A histidine sits on a strand in the binding site of the fructose-specific PTS EIIA component from Bacillota, with loops and a largely hydrophobic helix face around it. This protein is the target for a helical minibinder of 72 residues. All structures and outcomes here come from computer prediction, and none has been checked by experiment.

Target sequence: MAMFTINNMNMNLEGHTQAEILVSLAELATSLNLVVDRDSLVKDYQEREQESTTGFGNGIAIPHAKSNNVKTAAILFGRSTTDIEWQSLDGKPVNTFISLLVPANEGDVHLKLLAQLSRKLVHQDFVEILKRGDTREVLEIINQAIS

Starting binder: MTVEEVERLRRRVKRELRRLGRIIRRMYLSAGPEDGEILRNLKFAYINLAIINSLVDDIFRELLEEARRAEQ

Backbone model:
């Protein structure tokens, strides 16, 4: 059961606001049968954002949820067509999204994924591929990061 | 610990973590472009705060389960 495949990617996410992007990501998760229902995941995303922004900087956000509404651990990837306000660390909008979804009882998987991604997201070459690479390039570097 | 004590502590810890995140963001926004290493370390700190938040959630879930069992 692979956490990240081409089916987990949407290079043209619909939405012009944070709330709309979170809905689009939840729709993708629902279509892949990763969650109990769309609206529950949207609430999980929103509760997480209230703790602190997931806008990491350089146009990247990492909306994530660890909850009973997640059936299977997975990573989603997306790009929006417009810049979205995310109250990011660097004060700039975002347009590239890596989402972590983890069942509530798999906290160790969640910690591992966050740690693996955080080590990569400080490197500009990794960020550039996420923002501008094609589907295959993004698939490869994310799977390498979480291996 | 009782359920009430665990919940009170959980609220306090989560509040302090949110405050720390806001401070780190203010520091990041105040740094100049010549502070490259400082900015990198602030990004690391911010991401590690997300890791700490996730761990704290697990800790309090376990403490609540134990407290509820003790009250049966």
């Amino acid at each position: 059961m692979a956490m990240f495949t081409i089916n987990n990617m949407n290079m043209n996410l619909e939405g012009h606001t944070q709330a709309e992007i979170l809905v689009s990501l939840a729709e993708l998760a629902t279509s892949l049968n990763l969650v109990v229902d769309r609206d529950s995941l949207v609430k999980d995303y929103q509760e997480r954002e209230q703790e602190s922004t997931t806008g990491f900087g350089n146009g990247i956000a990492i909306p994530h949820a660890k909850s009973n509404n997640v059936k299977t651990a997975a990573i989603l990837f997306g790009r929006s067509t417009t810049d979205i306000e995310w109250q990011s660390l660097d004060g700039k909008p975002v347009n590239t999204f890596i989402s972590l979804l983890v069942p509530a009882n798999e906290g160790d998987v969640h910690l591992k994924l966050l740690a693996q991604l955080s080590r990569k997201l400080v490197h500009q070459d990794f960020v550039e591929i996420l923002k501008r690479g094609d589907t295959r390039e993004v698939l490869e570097i994310i799977n390498q990061a979480i291996s | 610990m009782t359920v009430e004590e665990v919940e009170r502590l959980r609220r306090r810890v989560k509040r302090e973590l949110r405050r720390l995140g806001r401070i780190i963001r203010r520091m990041y926004l105040s740094a100049g472009p010549e502070d490259g290493e400082i900015l990198r370390n602030l990004k690391f700190a911010y991401i590690n705060l997300a890791i700490i938040n996730s761990l704290v959630d697990d800790i309090f879930r376990e403490l609540l389960e134990e407290a509820r069992r003790a009250e049966q």

At the start, the binder's first helix reaches the target's Glu51 and the loop from Gln87 to Asp90. Its second helix lies across the target's Thr53, Phe56 and Lys66 and the helical stretch from His110 to Val122. Each design mutates the running best and is compared with it.

## Design 1: A50W

A50W scores above the starting binder and becomes the running best. Ala50, on the second helix, only grazes the target's Arg48 and Leu114, whereas tryptophan reaches Thr54, Ile62, His64 and Leu114. The large ring plausibly fills space that a methyl group leaves empty. Its neighbours shift too: the binder's Ile51 trades the target's Ala115 for Leu111.

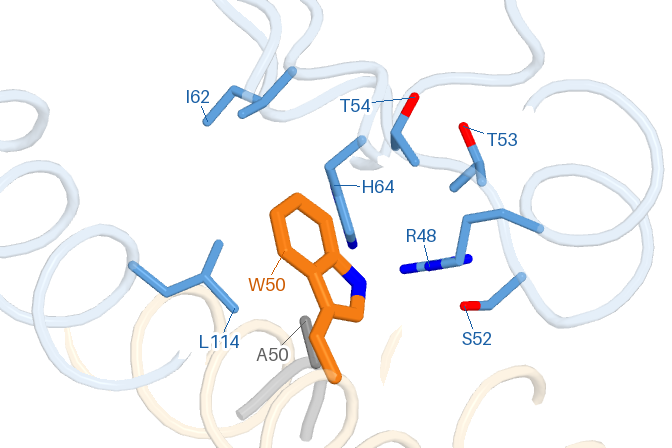
A50W, with the old side chain in gray, the new one in orange and target residues, including Thr54, Ile62, His64 and Leu114, in blue. These views use one predicted model apiece and draw its polar contacts as dashes; a bond that most other predictions lack is treated as absent in the text.

## Design 2: F44L and S54T

With F44L and S54T, the modelled interaction gets weaker, and neither is kept. Leu44 touches the target's Val122 just as phenylalanine does. Ser54 hydrogen-bonds to the target's Lys66, while threonine merely rests against Lys66 and Leu111. The lost bonding is a likely cost, though this pair alone cannot separate the mutations.

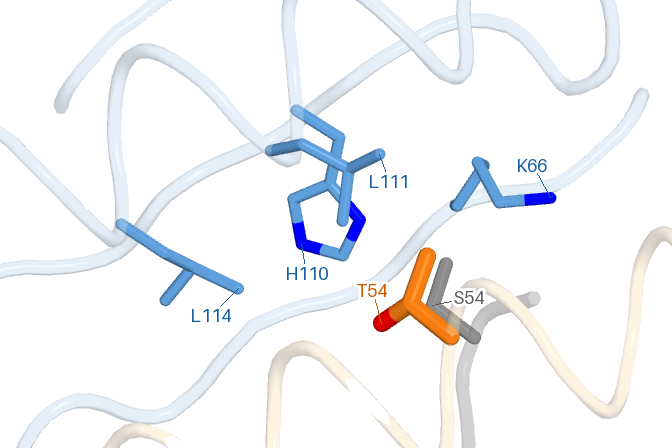
S54T beside the target's Lys66, His110, Leu111 and Leu114.

## Design 3: N53F and R61D

N53F with R61D scores below the running best. Asn53 sits at the edge of the target's Glu51, and phenylalanine presses a nonpolar ring against that charged residue. Farther along the second helix, Arg61 brushes the target's Ala104, while aspartate finds no lasting partner. Either the mismatched ring or the charge reversal could be responsible.

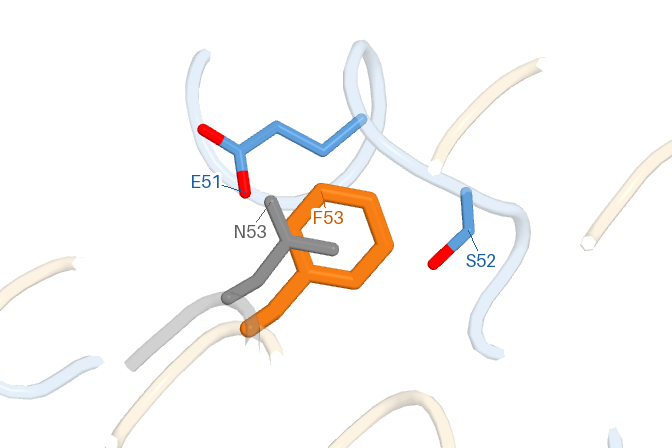
N53F with the target's Glu51 and Ser52.

## Design 4: K43Q

K43Q weakens the modelled interaction. Lys43 lies against the target's Phe56, and glutamine keeps that contact, hydrogen-bonds to the Phe56 backbone and reaches Leu89. On the first helix, however, the binder's Arg25 loses its hold on the target's Gln87, Ser88 and Leu89. That loss, or the missing positive charge, may outweigh the local gains.

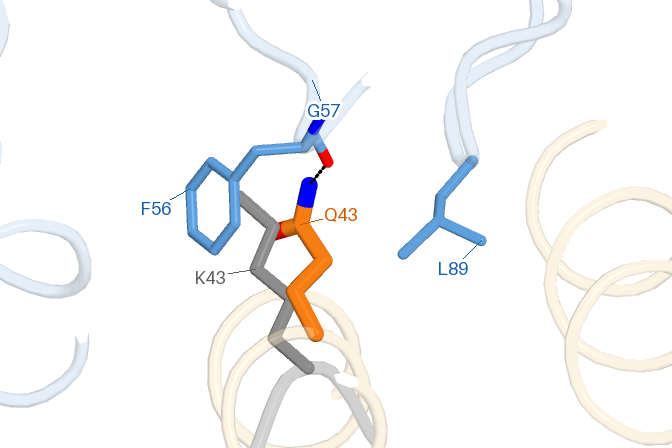
K43Q near the target's Phe56, Gly57 and Leu89.

## Design 5: R18Y and K43R

R18Y and K43R together score about level with the running best, which stays in place. Arg18, on the first helix, leans on the target's Glu51, whereas tyrosine hardly reaches Gln50 or Glu51. Arg43 retains the target's Phe56 and adds Leu89 and a salt bridge to Asp90. A loss and a gain might cancel, or both might be unimportant.

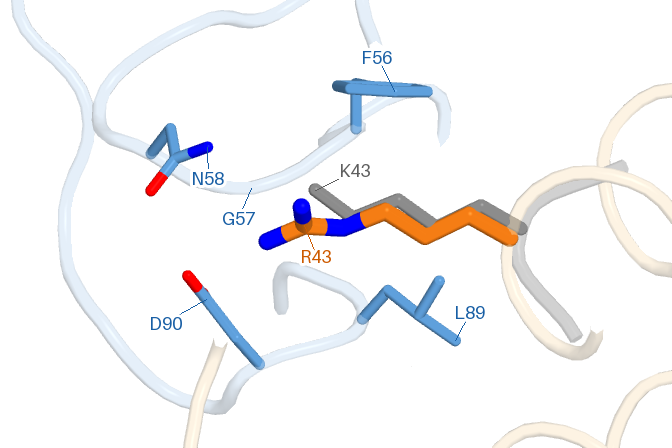
K43R among the target's Phe56, Asn58, Leu89 and Asp90.

## Design 6: F44L

F44L alone leaves the modelled interaction essentially unchanged and is not carried forward. Leucine preserves the contact with the target's Val122 and also meets Ser118, so an aromatic ring seems unnecessary. This points to S54T, alone or in combination, as the problem in design 2.

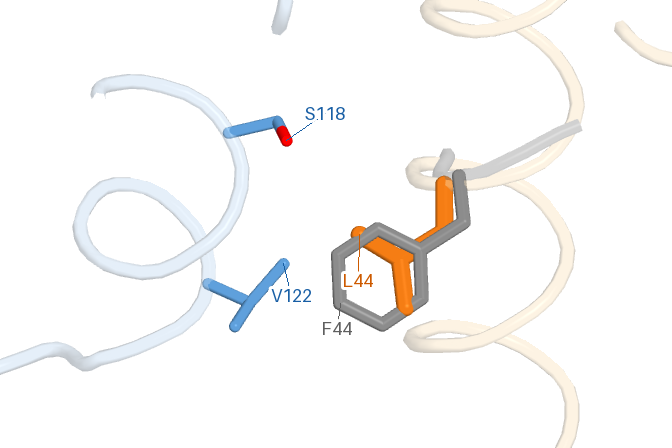
F44L against the target's Ser118 and Val122.

## Design 7: I47G

I47G scores about the same as the running best, so isoleucine stays. Glycine gives up most of the contact with the target's Phe56 and Ser118. Meanwhile the binder's Trp50 picks up Phe56 and its Lys43 reaches the target's Val122, which may compensate for the missing side chain.

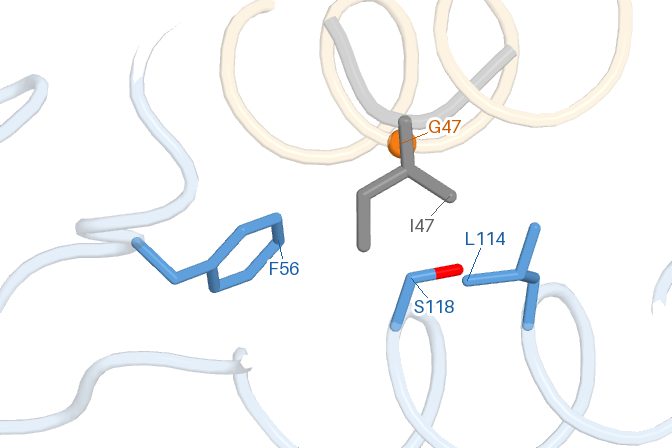
I47G with the target's Phe56, Leu114 and Ser118.

## Design 8: R25M

The modelled interaction gets weaker with R25M. Arg25 hydrogen-bonds to the backbone of the target's Gln87 and Ser88 while lying along Leu89. Methionine keeps the Leu89 contact but has no donor for backbone carbonyls, suggesting that arginine's polar tip is what matters at this loop.

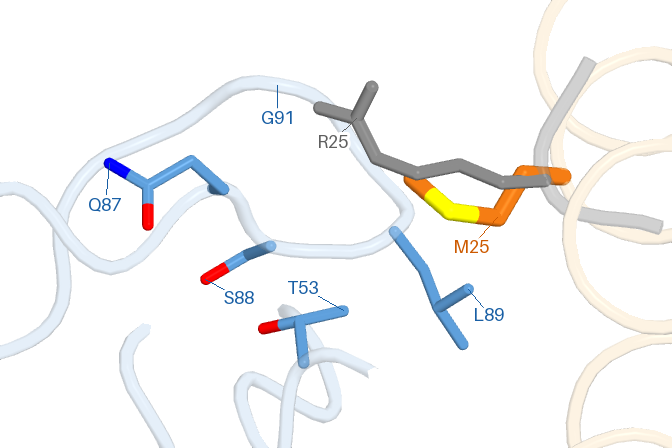
R25M beside the target's Gln87, Ser88 and Leu89.

## Design 9: K43R

On its own, K43R roughly ties the running best and is not adopted. Arginine stays on the target's Phe56, adds Leu89 and this time hydrogen-bonds to Asn58. Since lysine and arginine fare alike and glutamine scores below them, positive charge may count for more here than extra contacts.

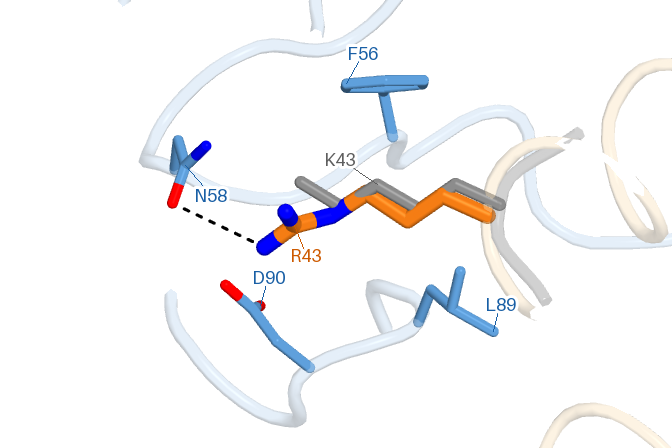
K43R with the target's Phe56, Asn58, Leu89 and Asp90.

## Design 10: I51M

I51M makes the modelled interaction stronger and joins Trp50 in the running best. Ile51 sits against the target's Leu111 and Leu114, and methionine covers both while extending to Ala115. A longer, unbranched side chain probably adapts more easily to this hydrophobic helix face.

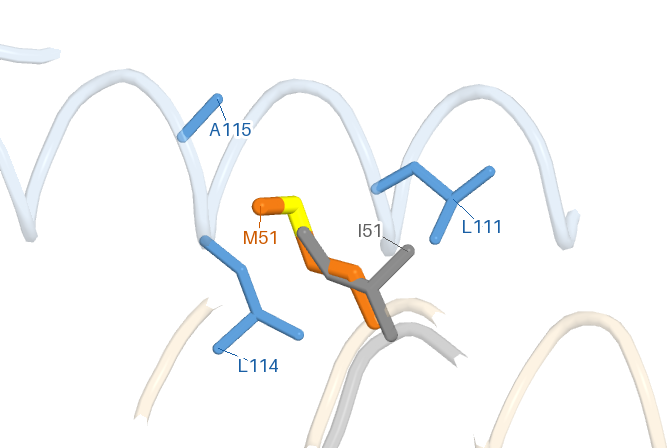
I51M against the target's Leu111, Leu114 and Ala115.

## Design 11: W50A

W50A, which reverses the first mutation, scores about level with the running best. Alanine gives up the target's Thr54, Ile62, His64 and Leu114 and only skims Arg48. The contacts do not explain why this costs so little. Tryptophan's benefit may depend on its neighbour, which is now methionine. Trp50 stays in the running best.

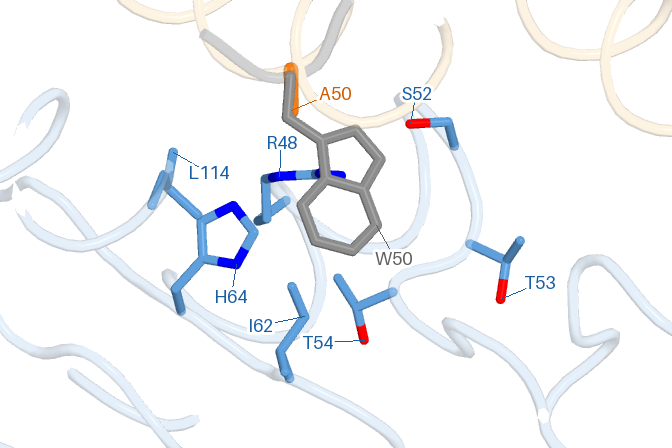
W50A among the target's Arg48, Thr54, Ile62, His64 and Leu114.

## Design 12: Y28G and M51L

Y28G with M51L scores far below the running best. Beforehand, Tyr28 on the first helix covers the target's Leu89 and Asp90, and Met51 covers Leu111, Leu114 and Ala115. The mutant cannot be placed reliably on the target, so its contacts are unknown. Glycine removes a ring and can destabilize a helix, and leucine has less reach than methionine, but neither can be singled out.

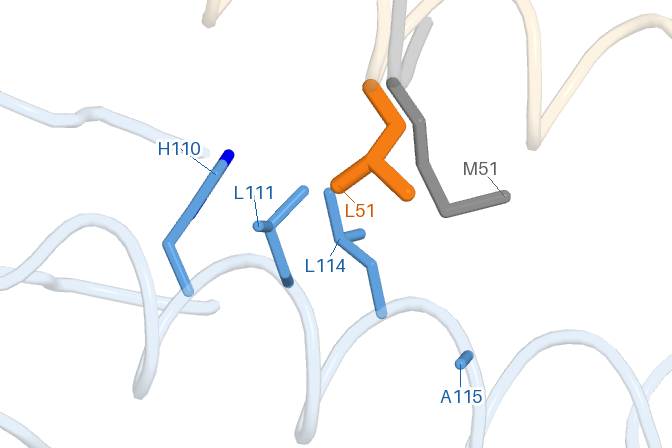
M51L with the target's His110, Leu111, Leu114 and Ala115.

## Design 13: F44L

F44L, now alongside Met51, makes no appreciable difference to the modelled interaction. Phe44 here touches the target's Ser118, and leucine touches both Ser118 and Val122. Either hydrophobic side chain appears adequate, and phenylalanine is retained.

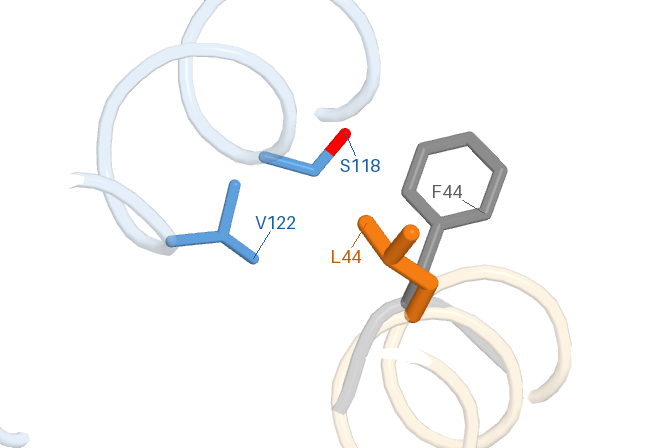
F44L next to the target's Ser118 and Val122.

## Design 14: D58W

With D58W, the modelled interaction gets much weaker. Asp58, on the second helix, forms a salt bridge with the target's Lys66, which tryptophan scarcely contacts. The binder's Phe44 also slips off the target's Ser118. The simplest reading is that the charge pair matters greatly and neutral bulk cannot replace it.

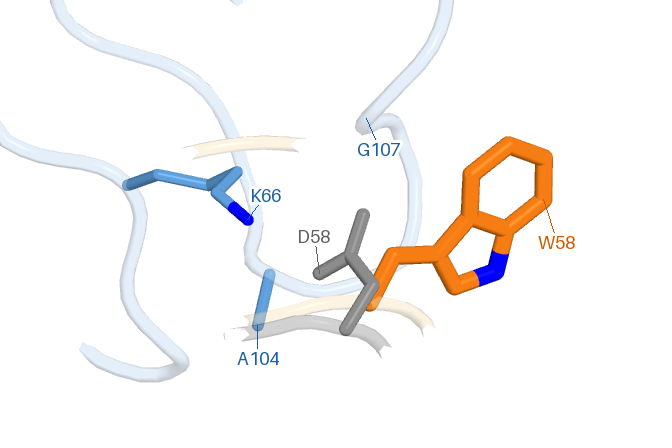
D58W near the target's Lys66, Ala104 and Gly107.

## Design 15: R61I

R61I scores on a par with the running best and is left behind. Arg61 has only a glancing contact with the target's Ala104, and isoleucine has no consistent one. The position seems peripheral, although this says little about the negative charge tried there in design 3.

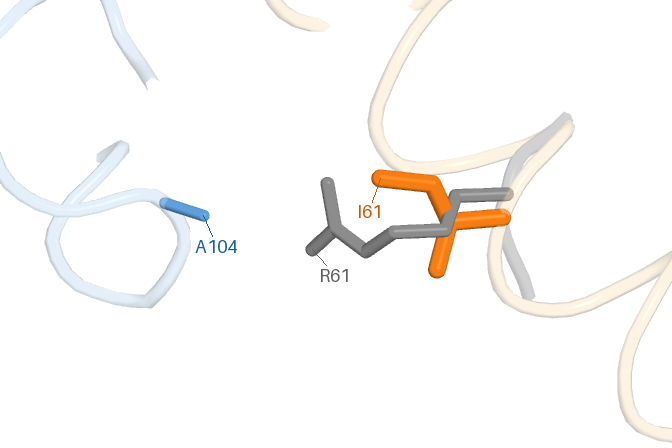
R61I with the target's Ala104.

## Design 16: R40K and N53Q

R40K and N53Q together score above the running best, and both are carried forward. Lys40 touches the target's Val122, as arginine does. Where Asn53 hardly reaches the target's Glu51, the longer glutamine hydrogen-bonds to its backbone and to Ser52.

Elsewhere, the binder's Arg18 gains a salt bridge to Glu51, its Asp57 no longer sits close to that like charge, and its Trp50 bonds to the target's Thr53 backbone. The contacts suggest a role for glutamine, but neither mutation is tested alone.

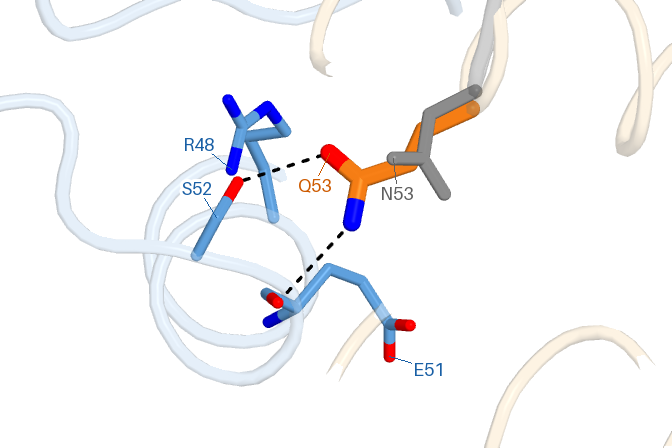
N53Q beside the target's Arg48, Glu51 and Ser52.

## Design 17: F44N and Q53L

F44N plus Q53L leaves the modelled interaction far weaker, and no trustworthy binding arrangement emerges. Asparagine puts a polar group where Phe44 meets the target's Val122, and leucine cannot reproduce the hydrogen bonds from Gln53 to the target's Glu51 and Ser52. Either mismatch, or both, could account for the drop.

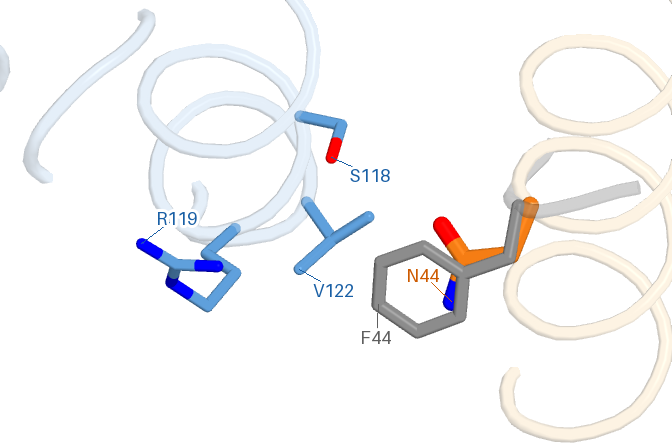
F44N, laid onto the earlier design's pose, with the target's Ser118, Arg119 and Val122.

## What the predictions favor

The best overall is design 16, which carries R40K, A50W, I51M and N53Q. It scores far above the starting binder, and its interface is predicted with confidence.

Final binder: MTVEEVERLRRRVKRELRRLGRIIRRMYLSAGPEDGEILKNLKFAYINLWMIQSLVDDIFRELLEEARRAEQ

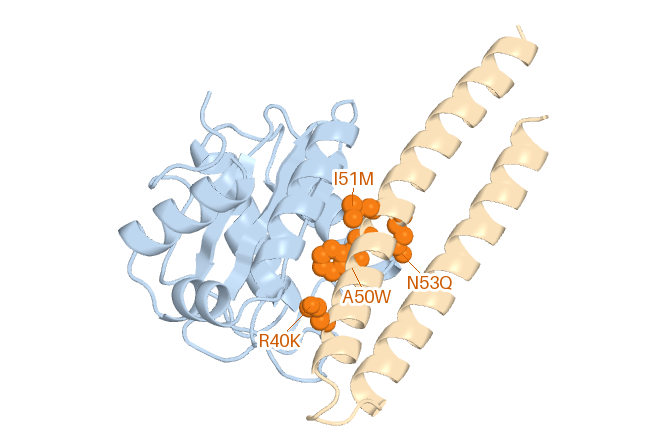
The whole final complex, with the target in pale blue, the binder in pale orange and side chains that differ from the start as orange spheres.

The predictions favor well-placed polar anchors around a hydrophobic middle. The clearest anchors are the binder's Asp58, paired with the target's Lys66, and its Arg25, bonded to the backbone of the target's Gln87 and Ser88. Less direct evidence supports serine at binder position 54, also facing Lys66, and glutamine at 53, facing the target's Glu51 and Ser52. Position 43 does equally well with lysine or arginine.

In the middle, methionine is favored at binder position 51, against the target's Leu111 and Leu114. Tryptophan at 50, by the target's His64, helps initially but is dispensable once Met51 is present. Position 44 accepts phenylalanine or leucine, while 47 tolerates glycine and 61 isoleucine.

The predictions argue against nonpolar replacements for Arg25 or Asp58, glutamine at 43 and probably threonine at 54. Hydrophobic residues at 53, glycine at 28, asparagine at 44, leucine at 51 and aspartate at 61 also call for caution, though each appears only in paired mutations that score below the running best.